Nanobody substitutions against a YbaB/EbfC family protein

The surface this nanobody covers is the face of a helix and a neighbouring strand, where charged side chains flank a small nonpolar patch. It belongs to a YbaB/EbfC family nucleoid-associated protein from Planctomycetota. All structures and binding effects described here are computed, and none has been measured.

Target sequence: MFDKLKAATQMAGMLKDLPKLQAKVEEVRARLAHTKVEGSSGGGAVKAVAFCDMRIDSVMLDPSVFRGLSSGSDADRAYANRLVADAVNDALTRARALMADEVGRAASDSGINLPAGLIDKFT

Starting nanobody: QVQLQESGGGLVQPGGSLRLSCAASGSISSFLKMGWYRQPPGKQREWVATITSSGRLSYADSVKGRFAISRDNAKNTVYLQMNDLKPEDTAVYYCNAEGYFGDSWGQGTQVTVSS

Folding the sequences together gives this model.
């Protein structure tokens, strides 16, 4: 079976579309430049807002997190710190996913076909 | 914003079963994932189960083998089948949907496991 020939044909198609894809990525990036996404951790106890350019806008802690810190224990501090990190990473994950989804949608609307993993390289 | 409504809670004896439903006001296929959280009396809300848009399932260790999450995209509903219920499963159960722009939460349904 000649799977290498199929792969070569797909690669040639991708190379032909690269300039169009790069233009679409910049169009999407410009459109999403100030778009905010929100992630969370601890069942909503911590929320984080990220821009689609991967900057963090804000982190918001529910009062229950502060009450959990009143004991002063190292374990409670470590848990709270983990919740903050988890919320921030969740927000960044959602921002990256939105960018990839919008690039994929824009590429599809323009007739550009991409393997699933390549969108991340351009965003 | 999509609204979520839980149902199916109630009082049940240890070893019993309940099926929770979460009806969404819009298409559930557009969310990144949906799931269930619970808040036991006097405790923080804790994660129970998740189903992703692709259908991948995940469970908290405390419920593995006893609870099953599923969905029906045509009915825009997510289910939690809870078997072999224990007193420590007593909680308000919340449906959750995660989107790019934040989470949606239901109002909760009480599950009480008591003899």
């Amino acid at each position: 079976m000649f799977d290498k020939l199929k792969a070569a044909t797909q690669m040639a198609g991708m190379l032909k579309d690269l300039p169009k894809l790069q233009a679409k990525v910049e169009e999407v990036r410009a459109r999403l430049a100030h778009t905010k996404v929100e992630g969370s951790s601890g069942g909503g106890a911590v929320k984080a807002v990220a821009f689609c350019d991967m900057r963090i806008d804000s982190v918001m802690l529910d009062p229950s997190v502060f009450r959990g810190l009143s004991s002063g224990s190292d374990a409670d501090r470590a848990y709270a710190n983990r919740l903050v990190a988890d919320a921030v990473n969740d927000a960044l994950t959602r921002a990256r996913a939105l960018m990839a989804d919008e690039v994929g949608r824009a590429a599809s609307d323009s007739g550009i076909n991409l393997p699933a993993g390549l969108i991340d390289k351009f965003t | 914003q999509v609204q979520l409504q839980e149902s199916g809670g109630g009082l049940v004896q240890p070893g019993g079963s309940l099926r929770l439903s979460c009806a969404a006001s819009g298409s559930i296929s557009s969310f990144l994932k949906m799931g269930w959280y619970r808040q036991p009396p006097g405790k923080q809300r804790e994660w129970v189960a998740t189903i992703t848009s692709s259908g991948r399932l995940s469970y908290a260790d405390s419920v593995k083998g006893r609870f099953a999450i599923s969905r029906d995209n045509a009915k825009n509903t997510v289910y939690l089948q809870m078997n072999d219920l224990k007193p420590e499963d007593t909680a308000v159960y919340y449906c959750n949907a995660e989107g790019y722009f934040g989470d949606s939460w239901g109002q909760g349904t009480q599950v009480t496991v008591s003899s």

Numbering runs sequentially along each chain and follows no antibody scheme. Every substitution is in the nanobody, mostly in its binding loops CDR1 and CDR3. Each round modifies the current lead, initially the starting design, and is compared with it.

1. What does p.Leu32Tyr do in CDR1? Prediction: The variant ranks lower and is set aside. Nanobody Leu32 packs against target Arg94, whereas the tyrosine version has no reliable bound position. A rigid aromatic ring may fit this spot less well than a branched aliphatic chain.

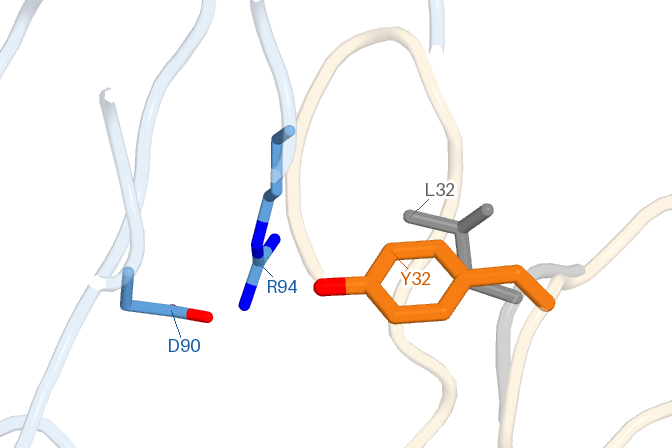
The p.Leu32Tyr variant is overlaid on the earlier pose near target Asp90 and Arg94, with the old side chain gray, the new one orange and target residues blue. Throughout, dashed lines are the polar contacts of just the one model drawn; only those that persist from model to model count as bonds in the text.

2. How does p.Tyr100Asp fare in CDR3? Prediction: Computed affinity falls, and the lead stays. Nanobody Tyr100 rests on target Ala97 and Leu98 and makes a backbone-to-backbone hydrogen bond with target Glu38. With aspartate, no convincing complex emerges, probably because a short, charged side chain covers the nonpolar patch poorly.

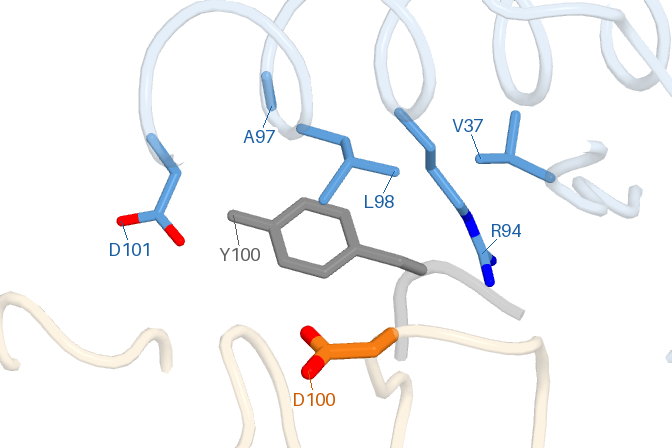
An overlay on the earlier pose shows p.Tyr100Asp with target Val37, Ala97 and Leu98.

3. What follows from p.Leu32Ile/p.Ser54Arg/p.Glu98Gly, one substitution in each CDR? Prediction: The variant ranks higher and becomes the current lead. Nanobody Ile32 still packs on target Arg94, and Arg54 brushes target Ala116, where serine had no steady partner. Replacing nanobody Glu98 sacrifices a salt bridge with target Arg94 but removes a negative charge beside target Asp90. Nanobody Lys33 now pairs with Asp90, despite lying near the positive Arg94. This rearrangement of charges may help, though no substitution can be credited individually.

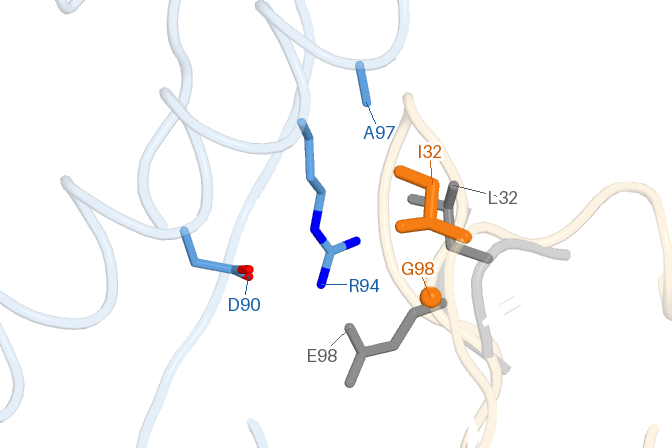
Substitutions p.Leu32Ile/p.Glu98Gly appear with target Asp90, Arg94 and Ala97.

4. What is the effect of p.Gly99Glu/p.Phe101Tyr/p.Asp103Ser in CDR3? Prediction: Modelled affinity falls sharply, so the lead is unchanged. In the lead, the backbone of Gly99 hydrogen-bonds to target Arg94, Phe101 packs on target Leu98, and Asp103 binds target Ser40 and Arg94. The variant cannot be placed with confidence. Serine cannot form aspartate's salt bridge, which is one possible cause among several.

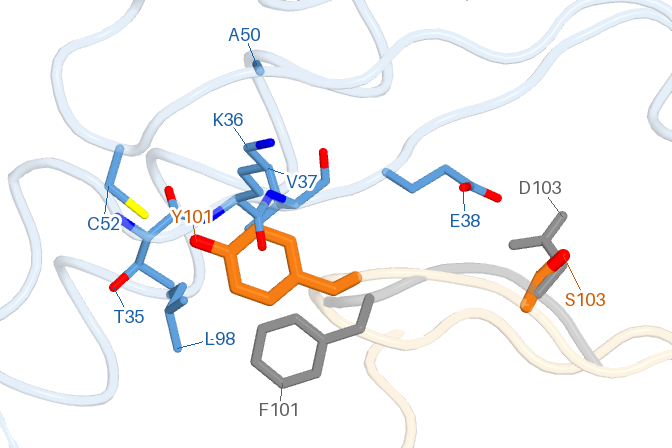
Laid onto the earlier pose, p.Phe101Tyr/p.Asp103Ser is shown with target Lys36, Glu38 and Leu98.

5. Where does p.Tyr100Thr/p.Gly102Val/p.Asp103Thr rank? Prediction: Far lower, and it is dropped. No dependable binding arrangement is found. The threonines offer less surface to target Ala97 and Leu98 and no charge for target Arg94. Valine may also restrict the loop at nanobody Gly102, which only grazes target Glu38 and Arg94.

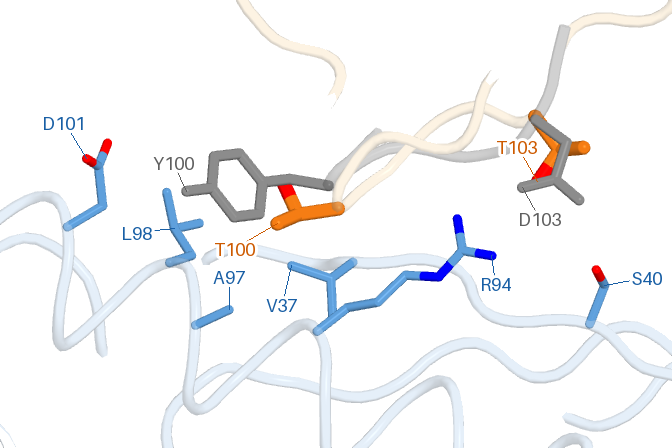
Target Ser40, Arg94 and Leu98 accompany p.Tyr100Thr/p.Asp103Thr, overlaid on the earlier pose.

6. How does the nanobody respond to p.Gly98Phe/p.Tyr100Arg/p.Asp103Arg? Prediction: Expected affinity falls steeply, and the lead holds. The variant's position on the target is uncertain. Nanobody Arg103 reverses the charge that paired with target Arg94, and Phe98 adds bulk near that same arginine. Either could be harmful, so this round says little about nanobody Arg100 itself.

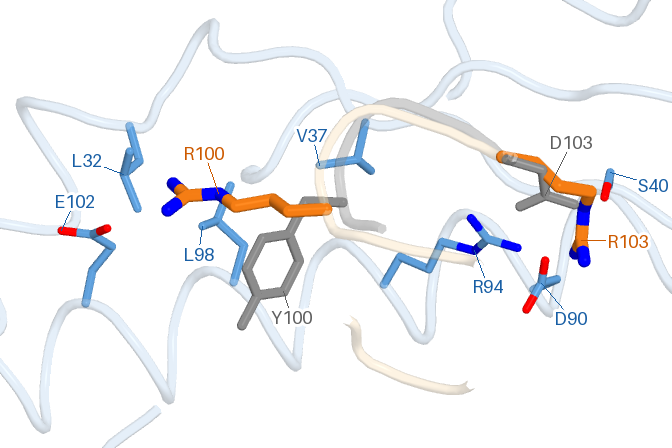
The overlay places p.Tyr100Arg/p.Asp103Arg in the earlier pose near target Val37, Asp90 and Arg94.

7. What comes of p.Lys33Arg/p.Gly99Pro/p.Asp103Tyr? Prediction: The combination ranks much lower and is discarded. It alters the nanobody's salt-bridge partners for both target Asp90 and Arg94, and no credible complex results. Arginine keeps the positive charge, but tyrosine loses the negative one, and proline may constrain the backbone that bonds to Arg94.

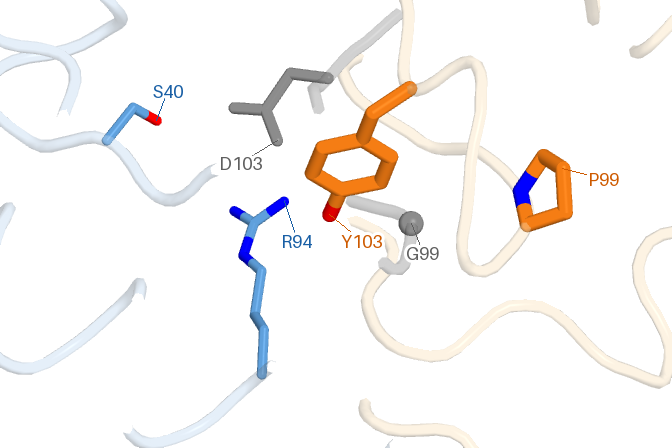
Substitutions p.Gly99Pro/p.Asp103Tyr are superimposed on the earlier pose beside target Ser40 and Arg94.

8. What does p.Asp103Glu do by itself? Prediction: Computed affinity falls a long way, and aspartate stays. Nanobody Asp103 hydrogen-bonds to target Ser40 and forms a salt bridge with target Arg94. Glutamate has the same charge and just one more methylene, yet yields no trustworthy pose. Reach and geometry therefore seem to matter here as well as charge.

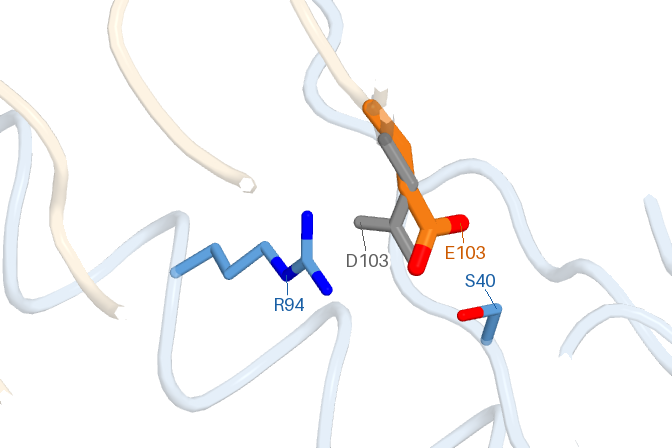
Target Ser40 and Arg94 are drawn with p.Asp103Glu, laid onto the earlier pose.

9. How does p.Gly98Tyr/p.Tyr100Ser/p.Phe101Ile compare with the current lead? Prediction: It ranks far lower and is not kept. The variant has no well-defined placement. It removes both nanobody rings that lie on target Leu98 and adds one near target Arg94, so lost packing and crowding are both plausible explanations.

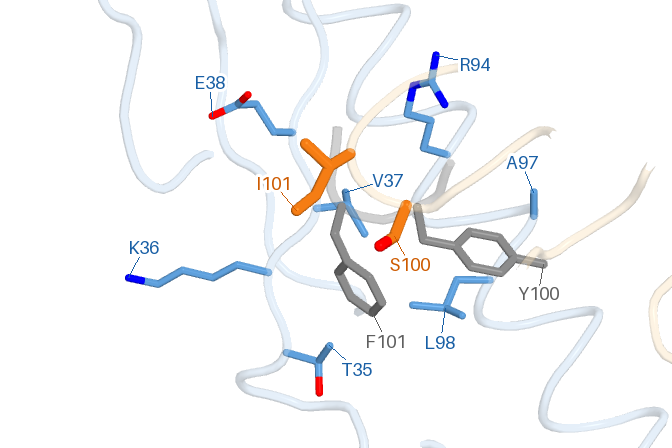
Substitutions p.Tyr100Ser/p.Phe101Ile are seen with target Val37, Ala97 and Leu98.

10. What happens with p.Gly102Leu? Prediction: Modelled affinity falls heavily, and glycine is retained. Nanobody Gly102 makes only glancing contact with target Glu38 and Arg94, yet the leucine version finds no convincing fit. Glycine may allow a close approach or a backbone shape that larger residues cannot.

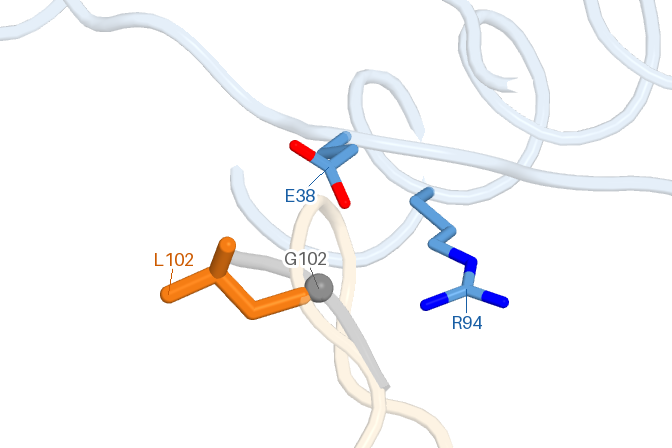
An overlay on the earlier pose shows p.Gly102Leu with target Glu38 and Arg94.

11. What results from p.Lys33Gln/p.Gly99Ser/p.Phe101Tyr? Prediction: This variant ranks much lower, leaving the lead in place. Nanobody Ser99 preserves the backbone bond to target Arg94, and Tyr101 lightly touches target Thr35, Lys36, Glu38 and Leu98. Neutral Gln33, however, loses the salt bridge to target Asp90, and nanobody Asp103 loses its bond to target Ser40. The missing charge pair is a reasonable but unproven cause.

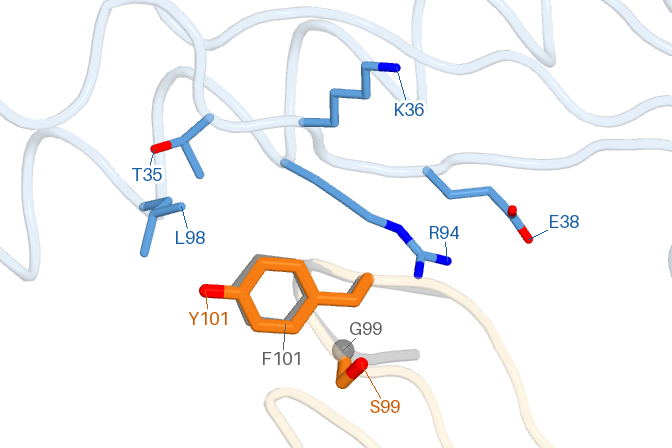
Substitutions p.Gly99Ser/p.Phe101Tyr appear with target Lys36, Glu38, Arg94 and Leu98.

12. How does p.Phe31Leu/p.Lys33Gln/p.Phe101Tyr perform? Prediction: Expected affinity falls sharply, and the variant is rejected. Its bound position is unresolved. Nanobody Phe31 has no steady target contact to lose, although it might support the loop. Glutamine at nanobody position 33 again removes the charge facing target Asp90.

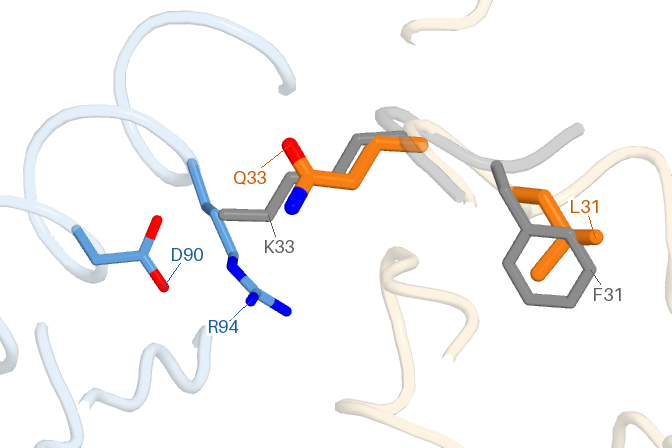
Overlaid on the earlier pose, p.Phe31Leu/p.Lys33Gln is shown near target Asp90 and Arg94.

13. What does p.Phe101Tyr do alone? Prediction: Computed affinity rises, making this the current lead. Nanobody Phe101 packs on target Leu98, while tyrosine spreads light contacts across target Thr35, Lys36, Glu38 and Leu98. Its hydroxyl may suit this polar edge, though such faint contacts do not fully explain the gain. The losses in rounds 4, 11 and 12 now point toward the accompanying substitutions.

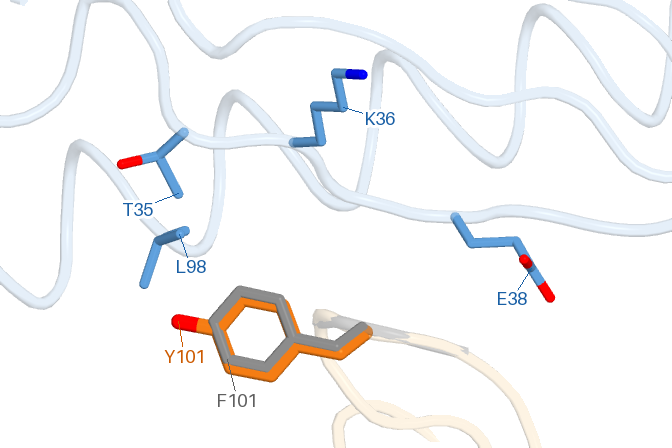
Target Thr35, Lys36, Glu38 and Leu98 are shown around p.Phe101Tyr.

14. Where does p.Gly99Lys rank? Prediction: Far lower, so the lead stands. The backbone bond to target Arg94 survives, but the nanobody shifts. Its Gln44, Thr52 and Ser53 gain contacts with target Tyr79, Ala97 and Asp101, respectively. Meanwhile its Tyr37 leaves target Gly43, Tyr100 leaves target Ala97, and Asp103 leaves target Ser40. In this setting, the new contacts apparently fail to offset those lost.

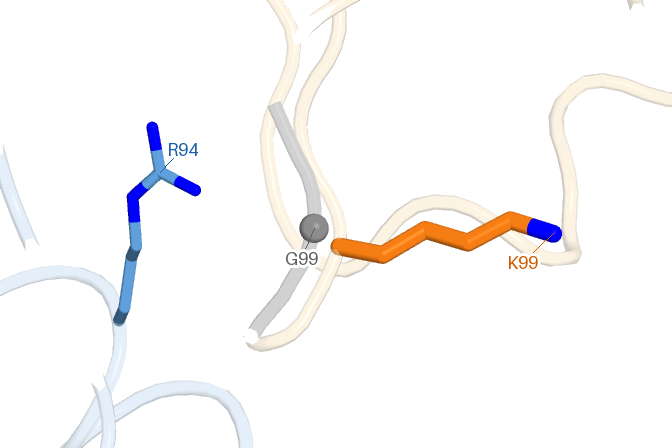
Substitution p.Gly99Lys is drawn beside target Arg94.

15. What is the effect of p.Ile32Leu/p.Gly99Lys/p.Tyr100Arg? Prediction: Modelled affinity rises, and the variant takes over as the current lead. The pose shifts here too, giving up contacts with target Gly43 and Ser40 while nanobody Gln44 and Thr52 meet target Tyr79 and Ala97. Nanobody Leu32 now covers target Ala97 and Leu98 as well as Arg94, and Lys99 keeps the backbone bond to Arg94. Nanobody Arg100 preserves the backbone pairing with target Glu38, packs on target Val37 and Leu98, and hydrogen-bonds to the backbone of target Lys36. Arginine's long stem and polar tip seem suited to this boundary between helix and strand. Since Lys99 alone ranks far lower, its effect appears to depend on one or both companions.

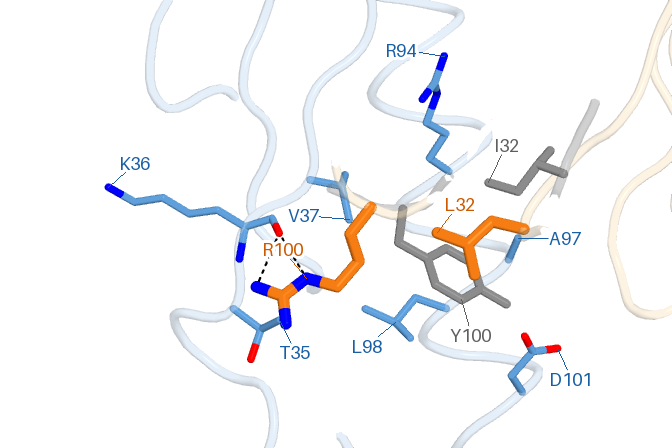
Substitutions p.Ile32Leu/p.Tyr100Arg appear with target Lys36, Val37, Ala97 and Leu98.

16. How does p.Leu32Phe/p.Ser53Ala/p.Gly102Pro fare? Prediction: It ranks much lower and is set aside, with no reliable complex to inspect. Phenylalanine may crowd the patch that nanobody Leu32 covers. Alanine lacks the hydroxyl that lets nanobody Ser53 bond to target Asp101, and proline may disturb the backbone bond that Gly102 now makes with target Arg94. Their separate effects are unknown.

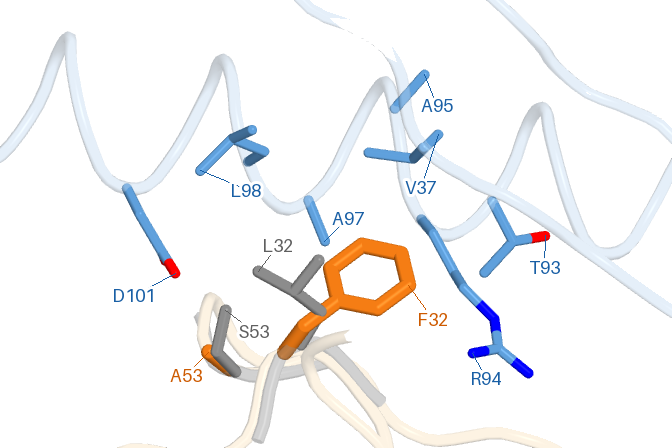
The overlay shows p.Leu32Phe/p.Ser53Ala in the earlier pose with target Arg94, Ala97, Leu98 and Asp101.

The best design overall comes from round 15 and carries p.Ser54Arg/p.Glu98Gly/p.Gly99Lys/p.Tyr100Arg/p.Phe101Tyr, with Leu32 restored. It ranks far higher than the start, and its predicted interface is moderately confident.

Final nanobody: QVQLQESGGGLVQPGGSLRLSCAASGSISSFLKMGWYRQPPGKQREWVATITSRGRLSYADSVKGRFAISRDNAKNTVYLQMNDLKPEDTAVYYCNAGKRYGDSWGQGTQVTVSS

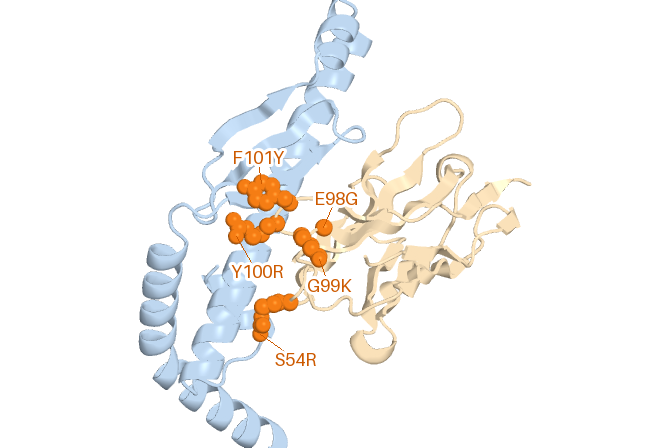
The final complex shows the target in pale blue and the nanobody in pale orange, with side chains that differ from the start as orange spheres.

Against this target, the predictions favor an interface centred on target Arg94, which is met by nanobody Asp103 and the backbone at positions 99 and 102. Target Asp90 suits a positive partner, nanobody Lys33. The patch at target Ala97 and Leu98 suits an aliphatic residue at nanobody position 32, ending here as leucine. Along target Lys36 to Glu38, the predictions favor a long side chain at nanobody position 100 and tyrosine at 101. Nanobody Ser53 and Arg54 meet target Asp101, though neither is tested alone.

The predictions disfavor replacing nanobody Asp103, even with glutamate, enlarging Gly102, or placing tyrosine at 32 or aspartate at 100. Lysine at 99 is favored only together with the Leu32 and Arg100 combination. Neutralizing Lys33 and putting rings at position 98 also look unwise, although that evidence comes only from combined substitutions.